# A nanobody against a Knr4/Smi1-like protein from Methanomicrobiaceae

A tryptophan on a helix is the landmark of this site on the target, a Knr4/Smi1-like domain-containing protein from Methanomicrobiaceae. The starting binder, a 125-residue nanobody, gathers CDR1 and CDR2 around it, while CDR3 and the framework meet nearby loops. Every structure and binding verdict here comes from computation, with nothing measured.

Target sequence: MLAMKKIHWENTEKKRDDFDELIPCIEKAFLLTFPEDFKTCAIENGGGSPSPCRFNVENKKEKKFTKLLSLNPRSKDFFWRHYVAAGWHPLGYRGDPYPIAQDAEGNYICLDYEGCYPPKIVYVTAKWATTGWKTIISDSFSAFLKMLY

Starting nanobody: QVQLVESGGGSVQAGGSLRLSCAASGKTSSINEMGWFRQAPGKEREGVAALLRSYGLTYYADSVKGRFTVSLDNAKNTVYLQMNSLKPEDTALYYCAALELTRKNDYGHSSTDYWGQGTQVTVSA

Numbering runs sequentially along each chain, without an antibody scheme, making the landmark target Trp80.

## CDR2 and the CDR3 rim

The first candidate is S54H/Y107F. In CDR2, Ser54 grazes target Ala29. In CDR3, Tyr107 lies against target Thr33 and Tyr117 and shares a main-chain hydrogen bond with that threonine. Predicted binding is essentially unchanged, so the start remains the running best. Phe107 keeps the bond and meets target Tyr113 and Tyr117, suggesting the hydroxyl is dispensable, while His54 finds no lasting partner. Elsewhere, binder Arg103 bonds to the target's Leu31 backbone, and binder Tyr55 leaves target Ile26.

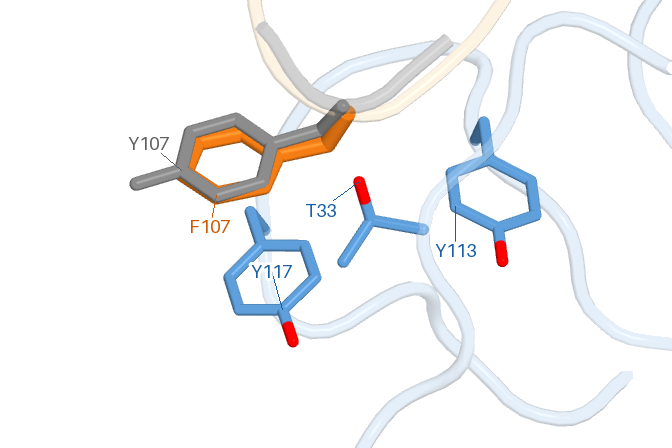
Y107F, with the old side chain in gray, the new in orange, and target Thr33, Tyr113 and Tyr117 in blue. These views use one predicted model apiece and draw its polar contacts as dashes; the discussion ignores those that don't recur across predictions.

S110T adds a methyl to a CDR3 serine that only brushes target Tyr93. The modelled interaction stays level. Thr110 makes no persistent contact, so the methyl probably has nothing to act on.

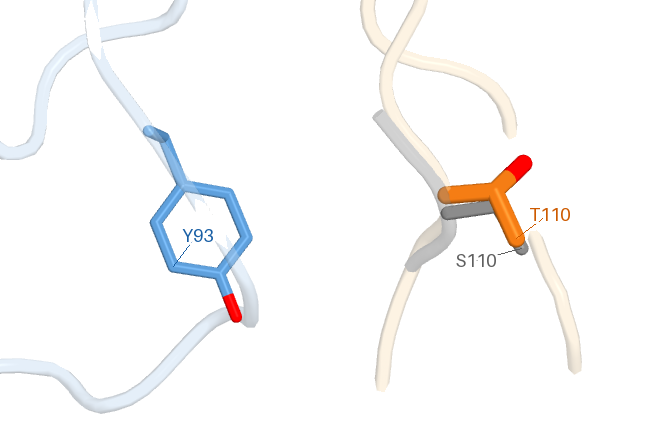
S110T beside target Tyr93.

S110L gives the same serine, at the fringe of target Tyr93, a larger, nonpolar replacement. This candidate roughly ties with the running best in silico. Leu110 skims target Arg94 and Gly95, apparently burying too little surface to matter.

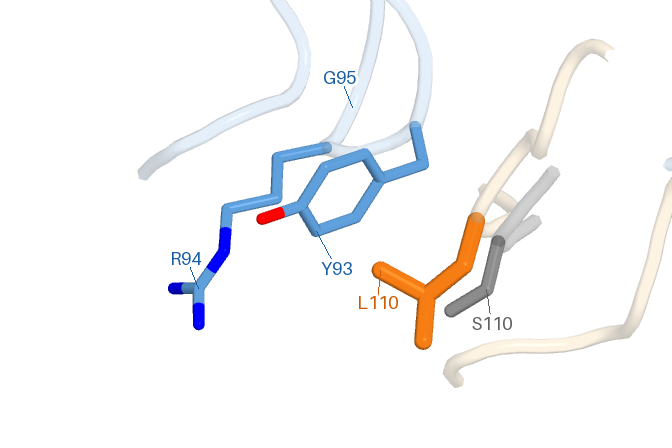
S110L with target Tyr93, Arg94 and Gly95.

L57T/H109N changes both loops. CDR2's Leu57 rests on target Pro73, Phe78 and Trp80. CDR3's His109 sits against target Leu31 and Tyr98, hydrogen-bonding to Tyr98 and the backbone of Phe30 and Leu31. Predicted binding is improved, and the pair is carried forward. Thr57 keeps only target Trp80, while Asn109 retains the histidine's contacts except the Leu31 bond. Binder Asn32 gains a bond to the target's Ala29 backbone, and binder Tyr55 reaches target Leu22. Smaller side chains may let the loops settle closer, though neither swap can be credited alone.

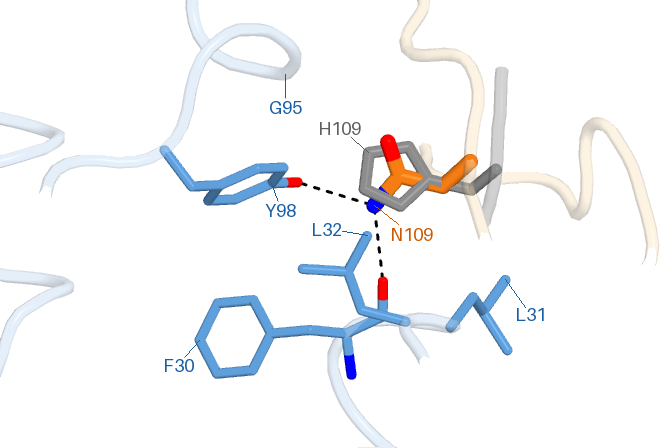
H109N with target Phe30, Leu31, Leu32, Gly95 and Tyr98.

## Around target Trp80 and Tyr98

L52W/T57Y puts large aromatics into CDR2, where Leu52 touches target Phe30, Phe78 and Trp80, and Thr57 also touches Trp80. The modelled interaction gets much weaker. Trp52 loses target Phe78, and Tyr57 adds target Arg81. Binder Ala50 and Tyr59 come off target Trp80, and binder Tyr55 off target Ile26. The combined bulk probably pries CDR2 away, and a new salt bridge from binder Lys104 to target Asp96 does not compensate.

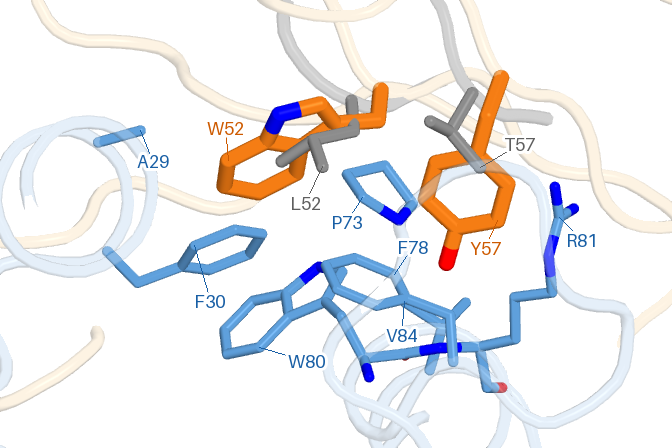
L52W/T57Y with target Ala29, Phe30, Pro73, Phe78, Trp80, Arg81 and Val84.

N109R/D113V alters CDR3. Its Asn109 touches target Leu31 and bonds to target Tyr98 and the Phe30 backbone, while its Asp113 grazes target Leu91 and Gly92. The candidate underperforms in silico. Arg109 bonds to the target backbone at Phe30 and Gly95 but loses Tyr98. Binder Asn32 and Tyr107 also lose their bonds to the target backbone. Arginine may be too long here, although the valine could share the blame.

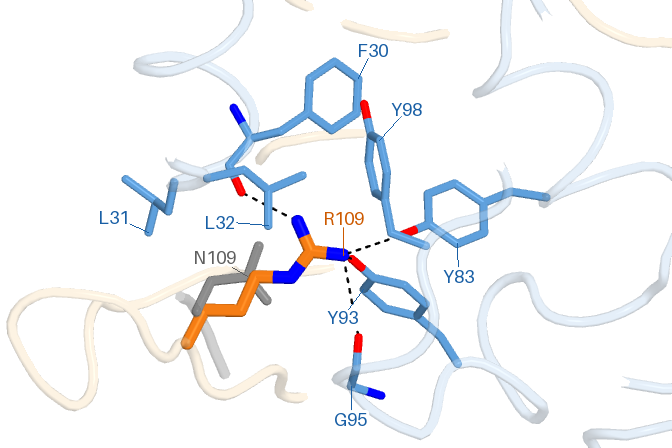
N109R among target residues including Phe30, Leu31, Gly95 and Tyr98.

G108Y places a ring on a CDR3 glycine in faint contact with target Leu31, Leu32 and Tyr113. Predicted binding holds steady, and the swap is left behind. Tyr108 leans on target Tyr113, while binder Asn109 gains a main-chain bond to target Leu31 but stops packing against Tyr98. These changes may cancel.

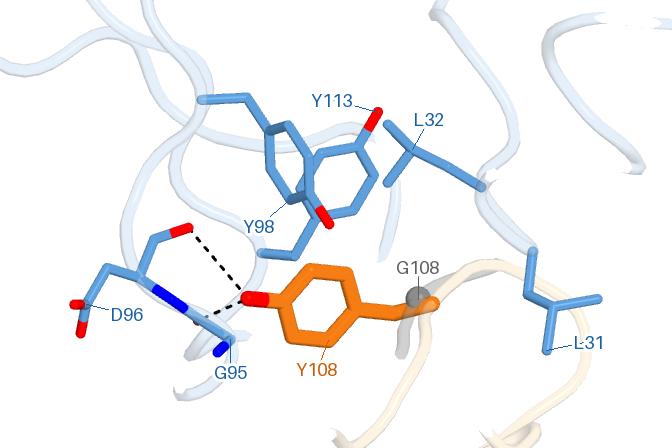
G108Y with target Leu31, Leu32, Gly95, Asp96, Tyr98 and Tyr113.

E33T/D113E replaces two acidic residues. CDR1's Glu33 lies on target Trp80, hydrogen-bonds to it and forms a salt bridge with target Arg94, while binder Asp113 just reaches target Leu91 and Gly92. The pair outperforms the running best in silico and replaces it. Binder Thr33 gives up the salt bridge but keeps the Trp80 interactions, and both new side chains contact target Trp88. Covering that broad indole plausibly outweighs the lost charge pair, but the swaps' separate shares are unknown.

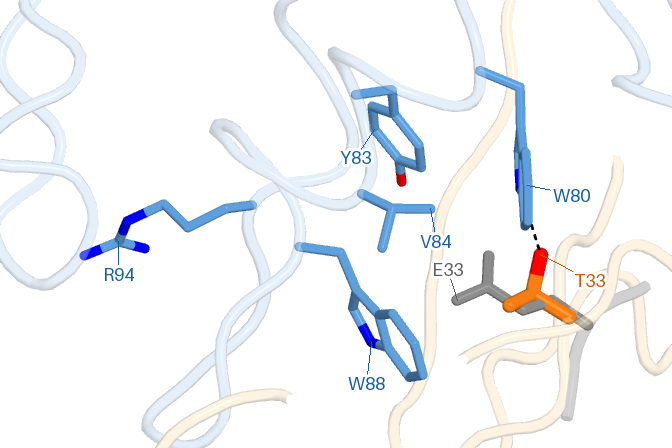
E33T with target Trp80, Tyr83, Val84, Trp88 and Arg94.

## The target's Leu22–Phe30 helix and nearby loops

Y55F removes the hydroxyl from a CDR2 tyrosine lying on target Leu22, Ile26 and Pro73. The modelled interaction gets stronger, and Phe55 joins the running best. Its ring keeps those partners and adds target Cys25. This nonpolar patch likely prefers a ring without a hydroxyl, which is costly to take out of water.

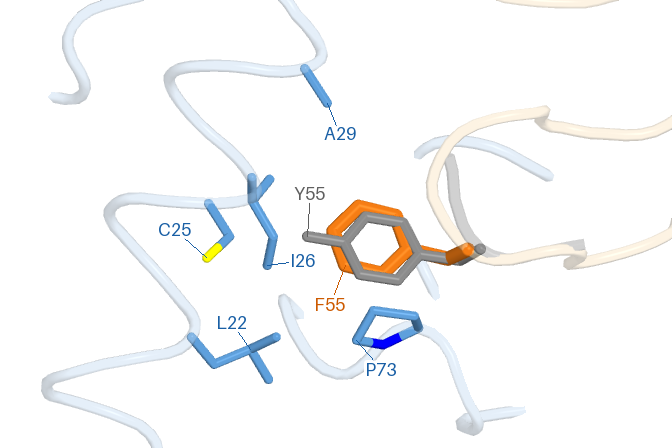
Y55F with target Leu22, Cys25, Ile26, Ala29 and Pro73.

T112G strips the side chain from a CDR3 threonine with no stable target partner. There is no appreciable change in predicted binding. Gly112 has no partner either, suggesting that this position contributes little.

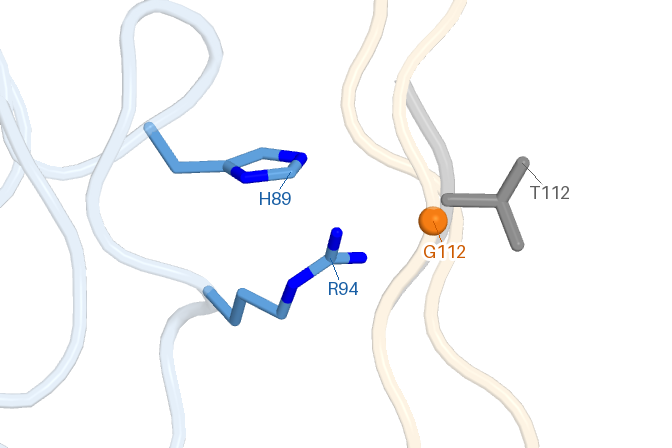
T112G with target His89 and Arg94.

R103Y/G108Y brings tyrosines into CDR3, where Arg103 rests on target Leu31 and Gly108 brushes target Leu31, Leu32 and Tyr113. In silico, the candidate is on a par with the running best. Tyr103 keeps target Leu31, and Tyr108 meets target Tyr113. Binder Asn109 gains a main-chain bond to target Leu31 as binder Asp106 loses its bond to target Thr33, which looks like an even trade.

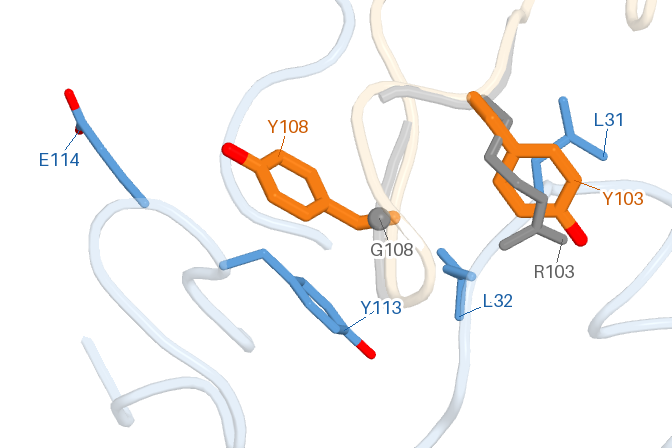
R103Y/G108Y with target Leu31, Leu32, Tyr113 and Glu114.

L52F/L101V changes CDR2's Leu52, which sits among target Phe30, Phe78 and Trp80, and CDR3's Leu101, which also touches Phe30. Predicted binding is reduced. Both positions keep their partners, with Phe52 adding target Ala29 and Val101 adding target Leu31, but binder Asp106 loses its bond to target Thr33. The fit may be strained, though this pair cannot show which swap is responsible.

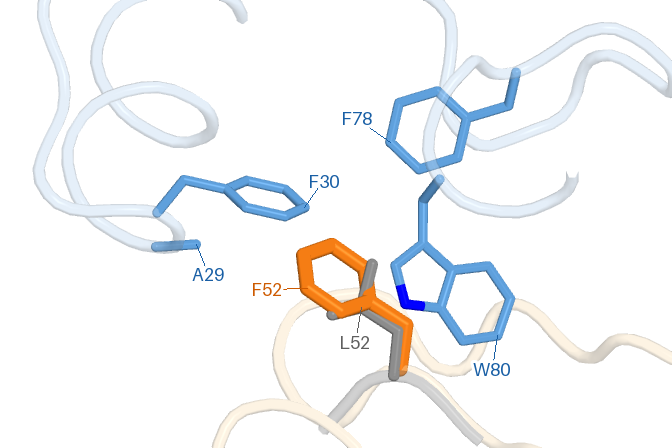
L52F with target Ala29, Phe30, Phe78 and Trp80.

L52F alone replaces the leucine between target Phe30, Phe78 and Trp80 while sparing binder Leu101. It too underperforms in silico. Phe52 again adds target Ala29, and binder Phe55 slips off target Cys25. The ring is thus enough to incur a penalty, probably by crowding its neighbours, which also fits the earlier tryptophan candidate.

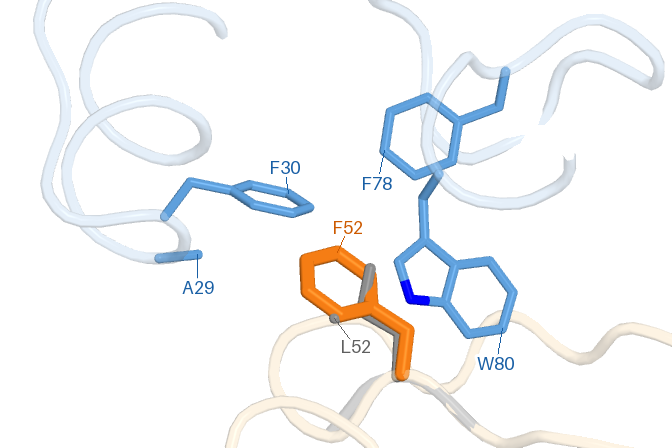
L52F as a single swap, with target Ala29, Phe30, Phe78 and Trp80.

## The target's Leu31 loop and Trp88

N109Q lengthens by one methylene the CDR3 asparagine that touches target Leu31 and bridges Tyr98 and the Phe30 backbone. The modelled interaction weakens. Gln109 holds target Leu31 and Tyr98 but loses the Phe30 bond. New contacts from binder Tyr107 to target Tyr113 and from binder Ser111 to target Gly95 do not make up for it. The longer amide probably overshoots the bridging geometry.

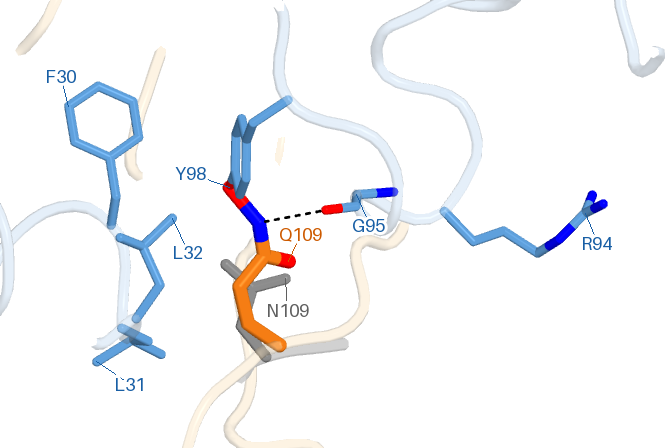
N109Q with target Phe30, Leu31, Leu32, Arg94, Gly95 and Tyr98.

T33L/A98F enlarges CDR1's Thr33, which bonds to target Trp80 and touches both it and Trp88, and CDR3's Ala98, which grazes Trp88. Predicted binding falls. Leu33 still touches Trp80 but loses the bond and Trp88, and Phe98 finds no consistent partner. Binder Asn32, Ala97 and Leu99 lose contacts with target Ala29, Trp88 and Tyr83 respectively, although binder Arg103 and Lys104 gain polar links to target Leu31 and Glu114. The missing hydroxyl, the added bulk or both could be responsible.

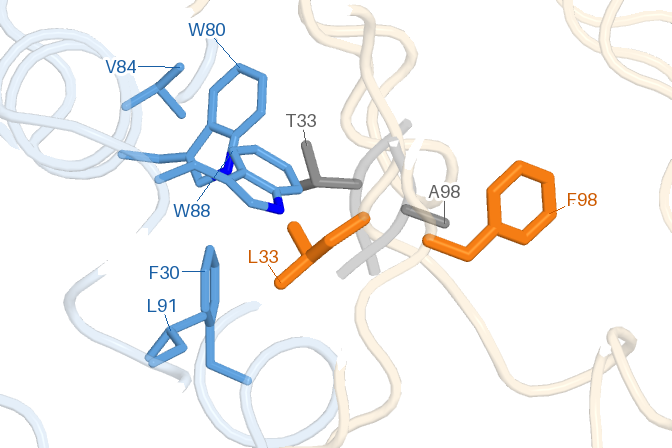
T33L/A98F with target Phe30, Trp80, Val84, Trp88 and Leu91.

L51V/G108M changes CDR2's Leu51, at the edge of target Trp80, and CDR3's Gly108, which skims target Leu31, Leu32 and Tyr113. Predicted binding is about the same. Val51 stays marginal, Met108 lies on target Tyr113, and binder Asn109 gains the main-chain bond to target Leu31. As with tyrosine, filling this space seems to add little.

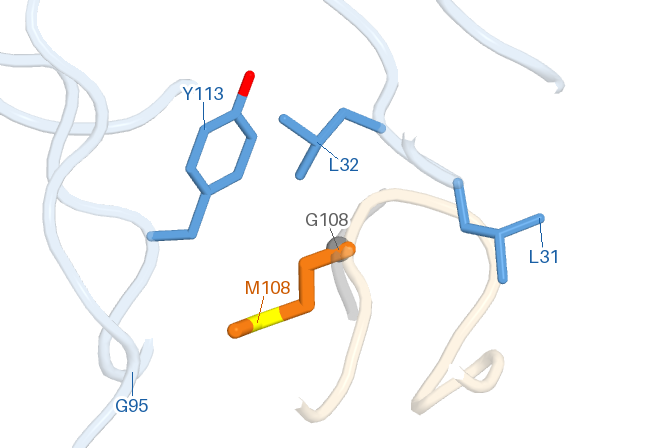
G108M with target Leu31, Leu32, Gly95 and Tyr113.

## The whole interface

The best design overall carries E33T/Y55F/L57T/H109N/D113E. It far outperforms the start in silico, and its interface is predicted with confidence.

Final nanobody: QVQLVESGGGSVQAGGSLRLSCAASGKTSSINTMGWFRQAPGKEREGVAALLRSFGTTYYADSVKGRFTVSLDNAKNTVYLQMNSLKPEDTALYYCAALELTRKNDYGNSSTEYWGQGTQVTVSA

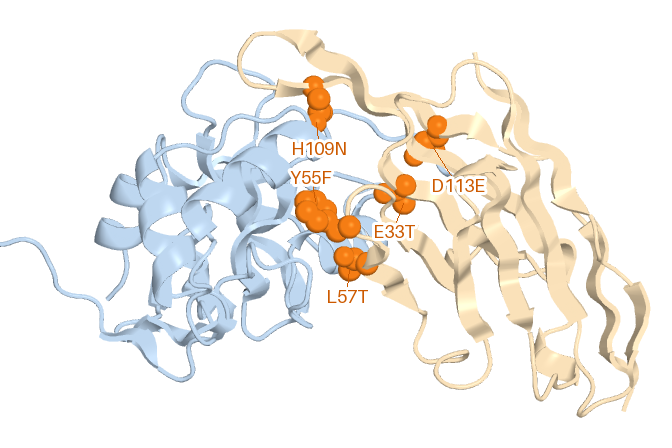
The final complex, with the target in pale blue, the binder in pale orange and side chains that differ from the start as orange spheres.

The predictions favor a binder that closely covers target Trp80 and Trp88. Binder Ala50, Leu52, Thr57 and Tyr59 surround the first, and binder Phe37, Ala97, Leu99 and Glu113 meet the second. Binder Thr33, small and able to hydrogen-bond, touches both. Support for the binder's Thr33, Thr57 and Glu113 comes only from paired swaps.

Single swaps give the clearest predicted preferences on the binder: a plain aromatic ring at 55 for the nonpolar helix patch, leucine over phenylalanine at 52, and a short amide at 109 that links target Tyr98 to the Phe30 backbone. The swaps tried at binder positions 108, 110 and 112 make little difference. The models argue against aromatics at 52, especially alongside another at 57, against long side chains at 109, and against enlarging 33 and 98 together.